Fitting a nanobody to the TabA homolog of Shigella flexneri

The surface this nanobody covers on its target, the toxin-antitoxin biofilm protein TabA homolog from Shigella flexneri, is a patchwork of strands, loops and a short stretch of helix. Charged side chains lie among methionine, prolines and aromatic rings.

Target sequence: MIIGNIHNLQPWLPQELRQAIEHIKAHVTAETPKGKHDIEGNRLFYLISEDMTEPYEARRAEYHARYLDIQIVLKGQEGMTFSTQPAGAPDTDWLADKDIAFLPEGVDEKTVILNEGDFVVFYPGEVHKPLCAVGAPAQVRKAVVKMLMA

Starting nanobody: EVQLVESGGRLVRTGGSLRLSCAASGSISDDISFGWFRQAPGKEREVVALIASYRGIKWHADFVKGRFTISRDNAKNTVYLQMNSLKPEDTAVYYCAARPEYEDNLYWGQGTQVTVSS

The predicted pose of the binder on its target:
């Protein structure tokens, strides 16, 4: 897990992650359409989303097995949880079909708040809970970079 | 693809009641959260209430708490906003929104006008 801001990249940030973030900064605007945008076929792409945050108790903890996520807040604010513990057995396993699994309640959670330009990196197997409200539910616009690791 | 059609907006007097409906159609699954938003002239769109897909958790904004209630009828794929004790400040276009859990997309209806007269 890495957390930062796209306008203040850490000196030790892995070069592939830096290049992906620089691509977002160069190509994504307020006018960029929602949906999938290819950088390098299925190996590297990004999703532009417009979403609604929900109370924490309404969000599910998840993880991926194949793709790394770089989640970037473009507009609005997102609360997110993560865990430093290994993923337990999922209660919903769509890893083979959709590269996502959901975990039952009781995940050990730590909280972060992402403002505009903040990003978080989740590697395969890292447990996180996205789209949590900070106070009231609200709209959020995000870029989610997907990088194939396996 | 989720299509949303709001209805029930009209002119009402202060202290009156109104029920908005949002009929959902298209690719409907059990894993869809719904929300009601509103936008008054010259203001940004704001969330009024939501009902989450997971555990059916409801949330209401403080400015409507005790007056507005969100509900859903899954058999009819319809979401409601019961609005009581209406105030002139509630005057706005009310929008239904749907968020499918697995699509990273938020769908919007066309809106329905609610006007509360003094």

Residues are numbered sequentially along each chain, without an antibody numbering scheme. All structures and outcomes here are computed, so they are plausible predictions that no measurement has checked. Each candidate is compared with the parent sequence, meaning the best design so far.

Problem: Do glycine in place of Tyr102 and proline in place of Asp104, both in CDR3, hurt the nanobody's predicted binding?

Solution: No, predicted binding is essentially unchanged. Glycine gives up the tyrosine's packing against target Trp94 and Phe102. Proline removes a negative charge near target Asp51, rests on target Leu47 and makes a backbone hydrogen bond to target Ser49. Losses and gains may cancel, and the parent sequence stays.

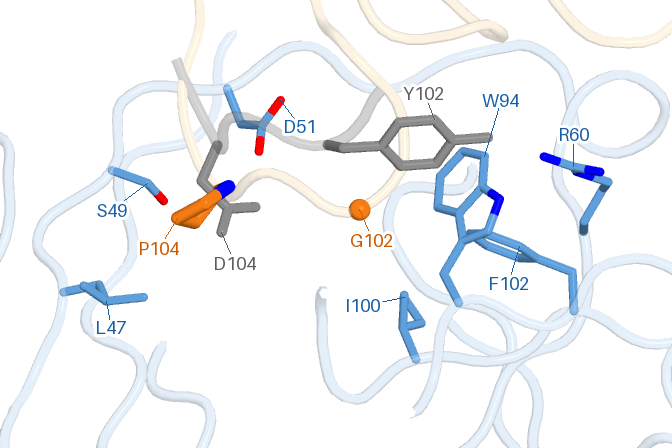
Proline in place of Asp104 and glycine in place of Tyr102, with old side chains gray, new ones orange, and target residues including Leu47, Asp51 and Trp94 blue. Dashes in these pictures mark polar contacts in a single prediction; only those that persist from model to model count as bonds in the text.

Problem: Should we expect glutamine in place of Tyr54 and tyrosine in place of Trp59, both in CDR2, to leave binding intact or change it?

Solution: The model leaves it intact. Glutamine still lies against target Ala58 and Arg60, while the smaller ring at 59 keeps target Ala136 and Pro137 but loses Pro55. Neither substitution is kept.

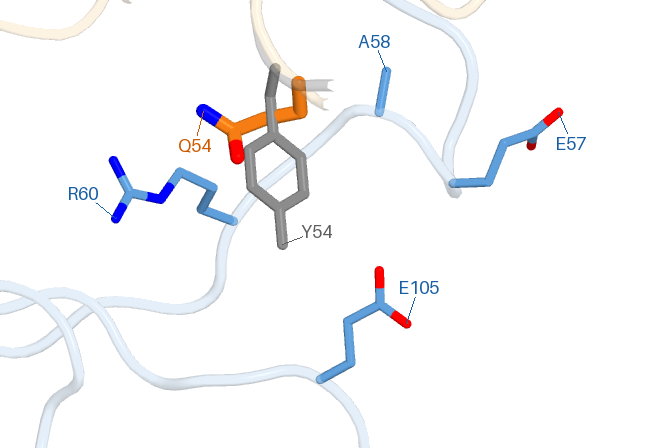
Glutamine in place of Tyr54, beside target Ala58 and Arg60.

Problem: How does predicted affinity change with glutamine in place of Arg99 and glycine in place of Tyr102 in CDR3?

Solution: Predicted affinity rises. Arginine forms a salt bridge with target Asp51 but sits near the positive target Arg59. Neutral glutamine keeps the packing against target Met52 and adds a hydrogen bond to its backbone, while glycine again sheds aromatic contacts. Less repulsion and the new bond may explain the gain, though the substitutions are not separated here. Both enter the parent sequence.

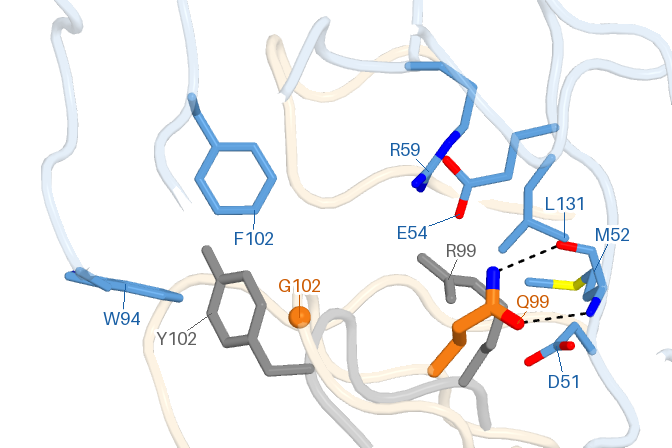
Glutamine in place of Arg99 and glycine in place of Tyr102, with target Asp51, Met52, Arg59 and Phe102.

Problem: What's the likely effect of alanine in place of Glu101 in CDR3?

Solution: Likely no real change. Glutamate pairs with target Arg59 and touches target Phe102, but also lies near the negative target Glu62. Alanine hardly reaches the surface, so the lost attraction and repulsion may roughly balance. The parent sequence stands.

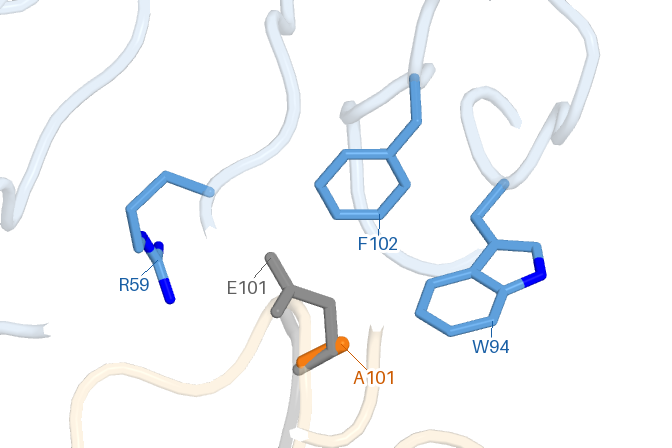
Alanine in place of Glu101, near target Arg59, Trp94 and Phe102.

Problem: Is binding predicted to weaken with tryptophan in place of Asp104 and aspartate in place of Asn105 in CDR3?

Solution: No, comparable binding is predicted. Tryptophan reaches beyond target Leu47 to Val144 and Lys146, and aspartate turns a hydrogen bond with target Lys34 into a salt bridge. The contacts do not explain why these additions bring no gain. Neither is carried forward.

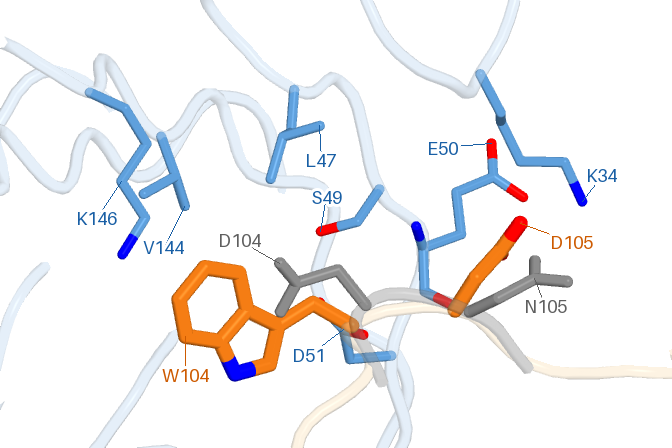
Tryptophan in place of Asp104 and aspartate in place of Asn105, with target Lys34, Leu47, Val144 and Lys146.

Problem: With leucine in place of Ile57 in CDR2 and phenylalanine in place of Glu101, is the candidate expected to be a stronger or weaker binder?

Solution: Weaker, by prediction. Leucine keeps target Glu57 and Ala58 and adds Pro55. Phenylalanine trades the salt bridge for packing against target Arg60 and Trp94. Elsewhere, binder Leu50 loses target Met52 and Glu54, and binder Tyr54 loses its hydrogen bond to target Glu105. The overall fit may be disturbed, but neither substitution can be blamed alone. Both are dropped.

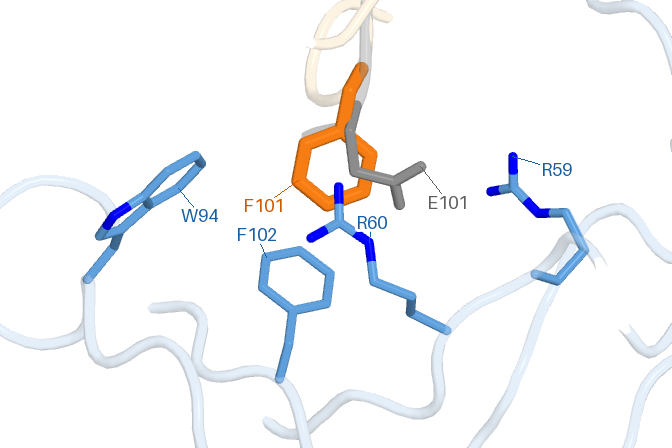
Phenylalanine in place of Glu101, among target Arg59, Arg60, Trp94 and Phe102.

Problem: Do asparagine in place of Gln99 and leucine in place of Glu101 hurt modelled binding?

Solution: Yes, they hurt predicted binding. Asparagine, a carbon shorter than glutamine, still bonds to the backbone of target Met52 but no longer packs against that residue. Leucine settles against target Arg60, Trp94 and Phe102, while binder Leu50 again loses target Met52 and Glu54. Poorer coverage of the methionine is a possible cause, and the pair is set aside.

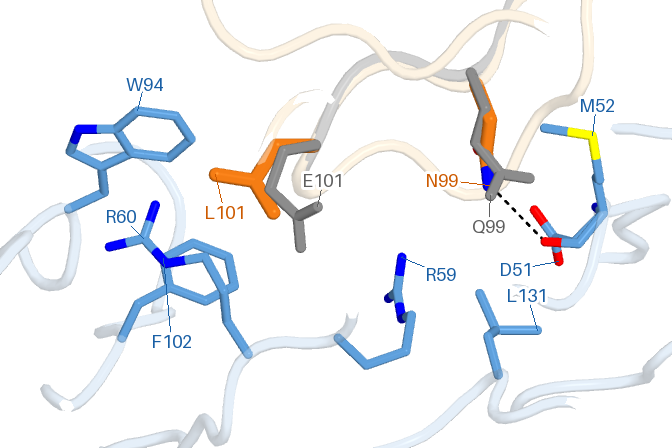
Leucine in place of Glu101 and asparagine in place of Gln99, with target Met52, Arg60, Trp94 and Phe102.

Problem: Should we expect asparagine in place of Ala52 and leucine in place of Trp59, both in CDR2, to preserve binding or change it?

Solution: Expect a change for the worse. Where alanine only grazes the surface, asparagine hydrogen bonds to target Glu54 and the backbone of target Ala58. Leucine, however, holds target Pro137 while losing Pro55 and Ala136. Losing a broad ring over the prolines, or crowding at 52, could be responsible. The parent sequence is unchanged.

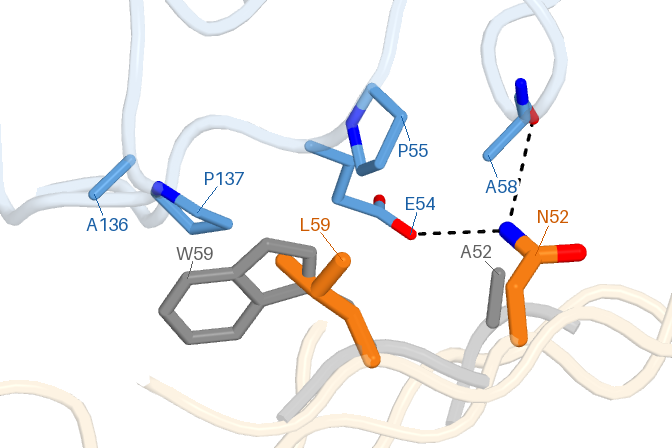
Leucine in place of Trp59 and asparagine in place of Ala52, with target Glu54, Pro55, Ala58 and Pro137.

Problem: What happens to predicted affinity with phenylalanine in place of the binder's Gly102?

Solution: Predicted affinity holds steady. The ring meets target Trp94, Lys98, Ile100 and Phe102, a patch glycine scarcely reaches. Filling this space from position 102 apparently adds little, so glycine stays.

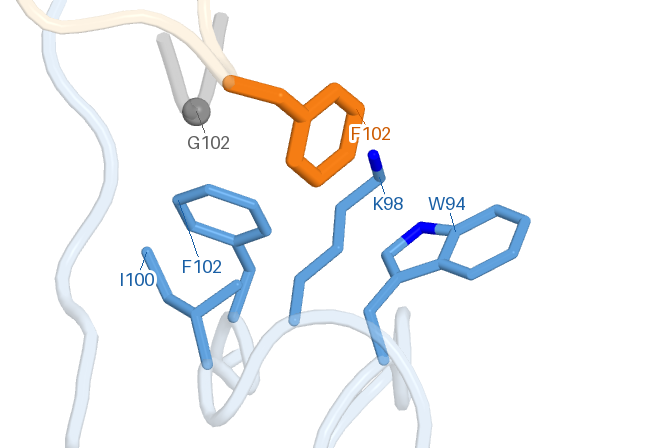
Phenylalanine in place of Gly102, facing target Trp94, Lys98, Ile100 and Phe102.

Problem: What's the likely effect of valine in place of Gln99?

Solution: A loss in binding is predicted. Valine still touches target Met52, but its hydrocarbon side chain cannot hydrogen bond to the backbone there. Together with the asparagine candidate, this suggests that the position benefits from both reach and a polar tip. Glutamine remains.

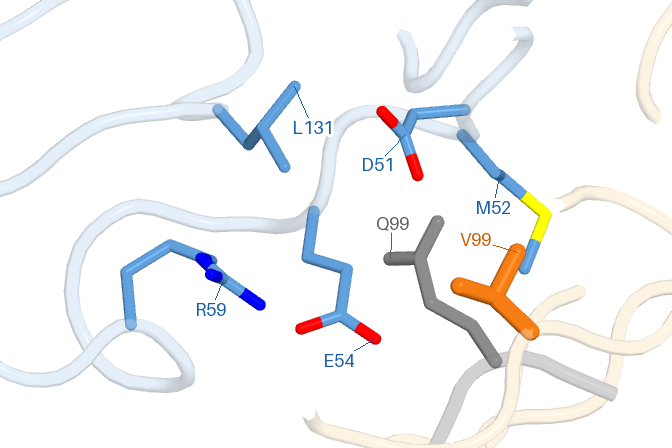
Valine in place of Gln99, beside target Asp51, Met52 and Glu54.

Problem: Is the candidate with tyrosine in place of Asp104 predicted to bind less well than the parent sequence?

Solution: No, it is predicted to bind slightly better. Tyrosine keeps the contact with target Leu47 and extends to Val144, and its ring plausibly suits these nonpolar strand residues better than a charge does. Reaching them is no guarantee, since tryptophan does so without benefit when paired with aspartate at 105. Tyr104 joins the parent sequence.

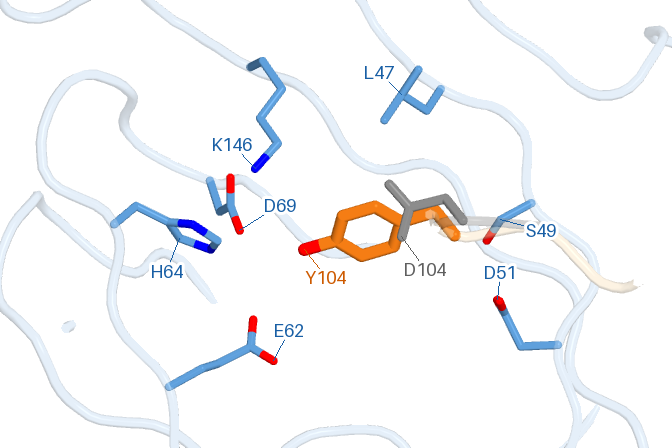
Tyrosine in place of Asp104, with target Leu47, Ser49 and Asp51.

Problem: With arginine in place of Tyr54 and leucine in place of Glu101, is the candidate expected to be stronger or weaker?

Solution: Neither, as modelled binding is comparable to before. Arginine replaces the hydrogen bond to target Glu105 with a salt bridge but approaches the positive target Lys129. Leucine lies against target Arg60 and Phe102, giving up both the attraction and the repulsion of glutamate. These trades may offset each other, and neither substitution is adopted.

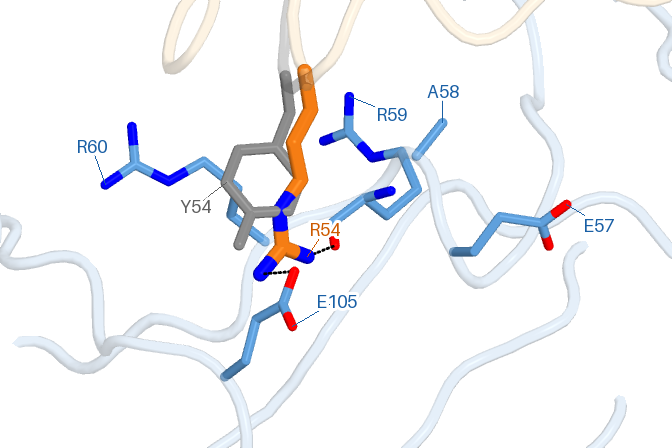
Arginine in place of Tyr54, near target Ala58, Arg59, Arg60 and Glu105.

Problem: Does asparagine in place of Ser33 in CDR1 hurt modelled binding?

Solution: Yes, it is predicted to hurt. Serine's hydroxyl hydrogen bonds to target Glu54, whereas asparagine merely leans on that residue. The salt bridge from binder Asp31 to target Arg60 also disappears. The larger amide probably fits this spot poorly, and serine stays.

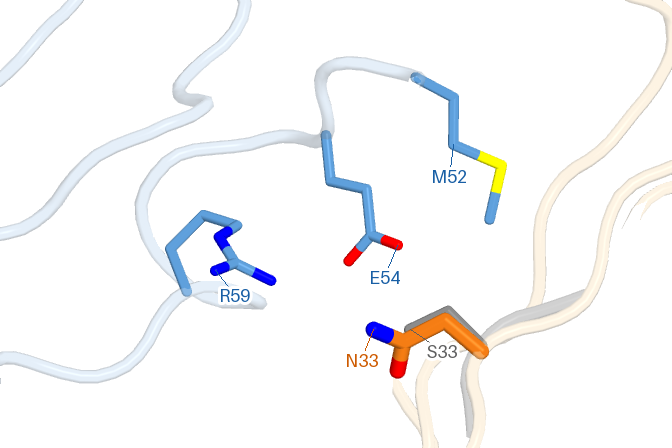
Asparagine in place of Ser33, with target Met52, Glu54 and Arg59.

Problem: Should we expect valine in place of Phe34 in CDR1 to leave binding intact or change it?

Solution: Expect it to stay intact. Either side chain only brushes target Met52, which probably explains the indifference, although some contacts shift elsewhere. The parent sequence keeps phenylalanine.

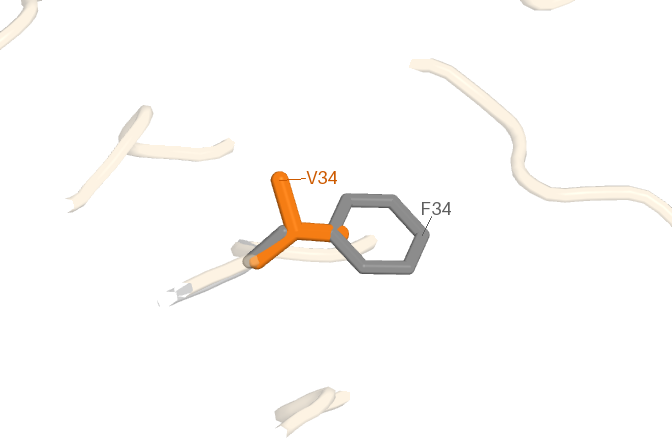
Valine in place of Phe34, with no target residue near enough to draw.

Problem: How does predicted affinity respond to leucine in place of Glu101 on its own?

Solution: Predicted affinity rises slightly. Leucine forgoes the salt bridge to target Arg59, escapes the repulsion from target Glu62 and nestles against target Arg60, Trp94 and Phe102. Binder Gln99 also gains a hydrogen bond to target Glu54. Since alanine makes no real difference, added packing seems a likelier cause than charge removal alone. In earlier pairings, the partner substitution may mask the benefit. Leucine is kept.

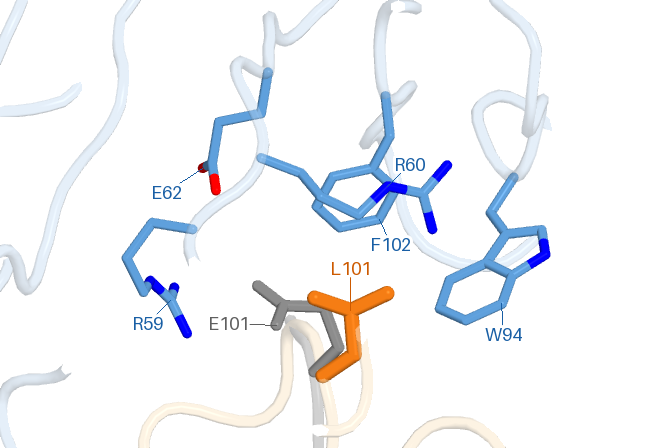
Leucine in place of Glu101, among target Arg59, Arg60, Glu62, Trp94 and Phe102.

That candidate is the best overall. It differs from the start by Gln99, Leu101, Gly102 and Tyr104, all in CDR3, and is predicted to bind far better, with a confidently modelled interface.

Final nanobody: EVQLVESGGRLVRTGGSLRLSCAASGSISDDISFGWFRQAPGKEREVVALIASYRGIKWHADFVKGRFTISRDNAKNTVYLQMNSLKPEDTAVYYCAAQPLGEYNLYWGQGTQVTVSS

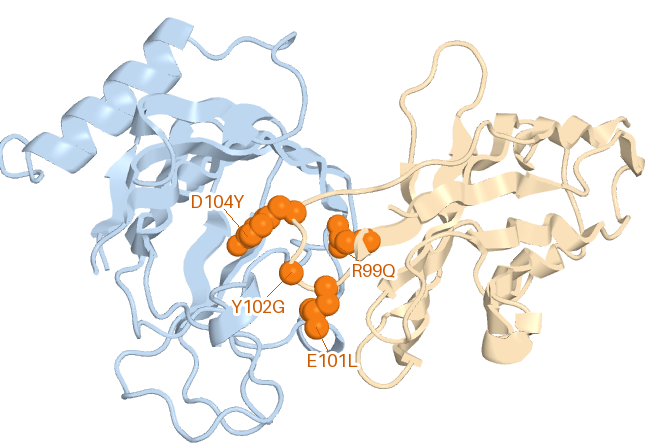
The whole final complex, with the target pale blue, the binder pale orange and side chains that differ from the start as orange spheres.

The predictions favor a binder that holds closely to target Met52 and Glu54. That means a small hydroxyl at binder position 33 and glutamine at 99, long enough to pack and able to hydrogen bond. Around them, binder Phe37, Leu50 and Leu106 cover the methionine, with Leu106 also pairing backbone to backbone with target Glu50. In CDR2, an aromatic ring at 59 appears to suit the target's prolines, and binder Arg55 meets target Glu105.

Leucine at 101 and tyrosine at 104 bring small predicted gains, while 34, 54 and 102 tolerate the alternatives tried. The predictions argue against valine at 99 and asparagine at 33. Less certainly, because they come in pairs, they disfavor asparagine at 99, leucine at 57 with phenylalanine at 101, and asparagine at 52 with leucine at 59.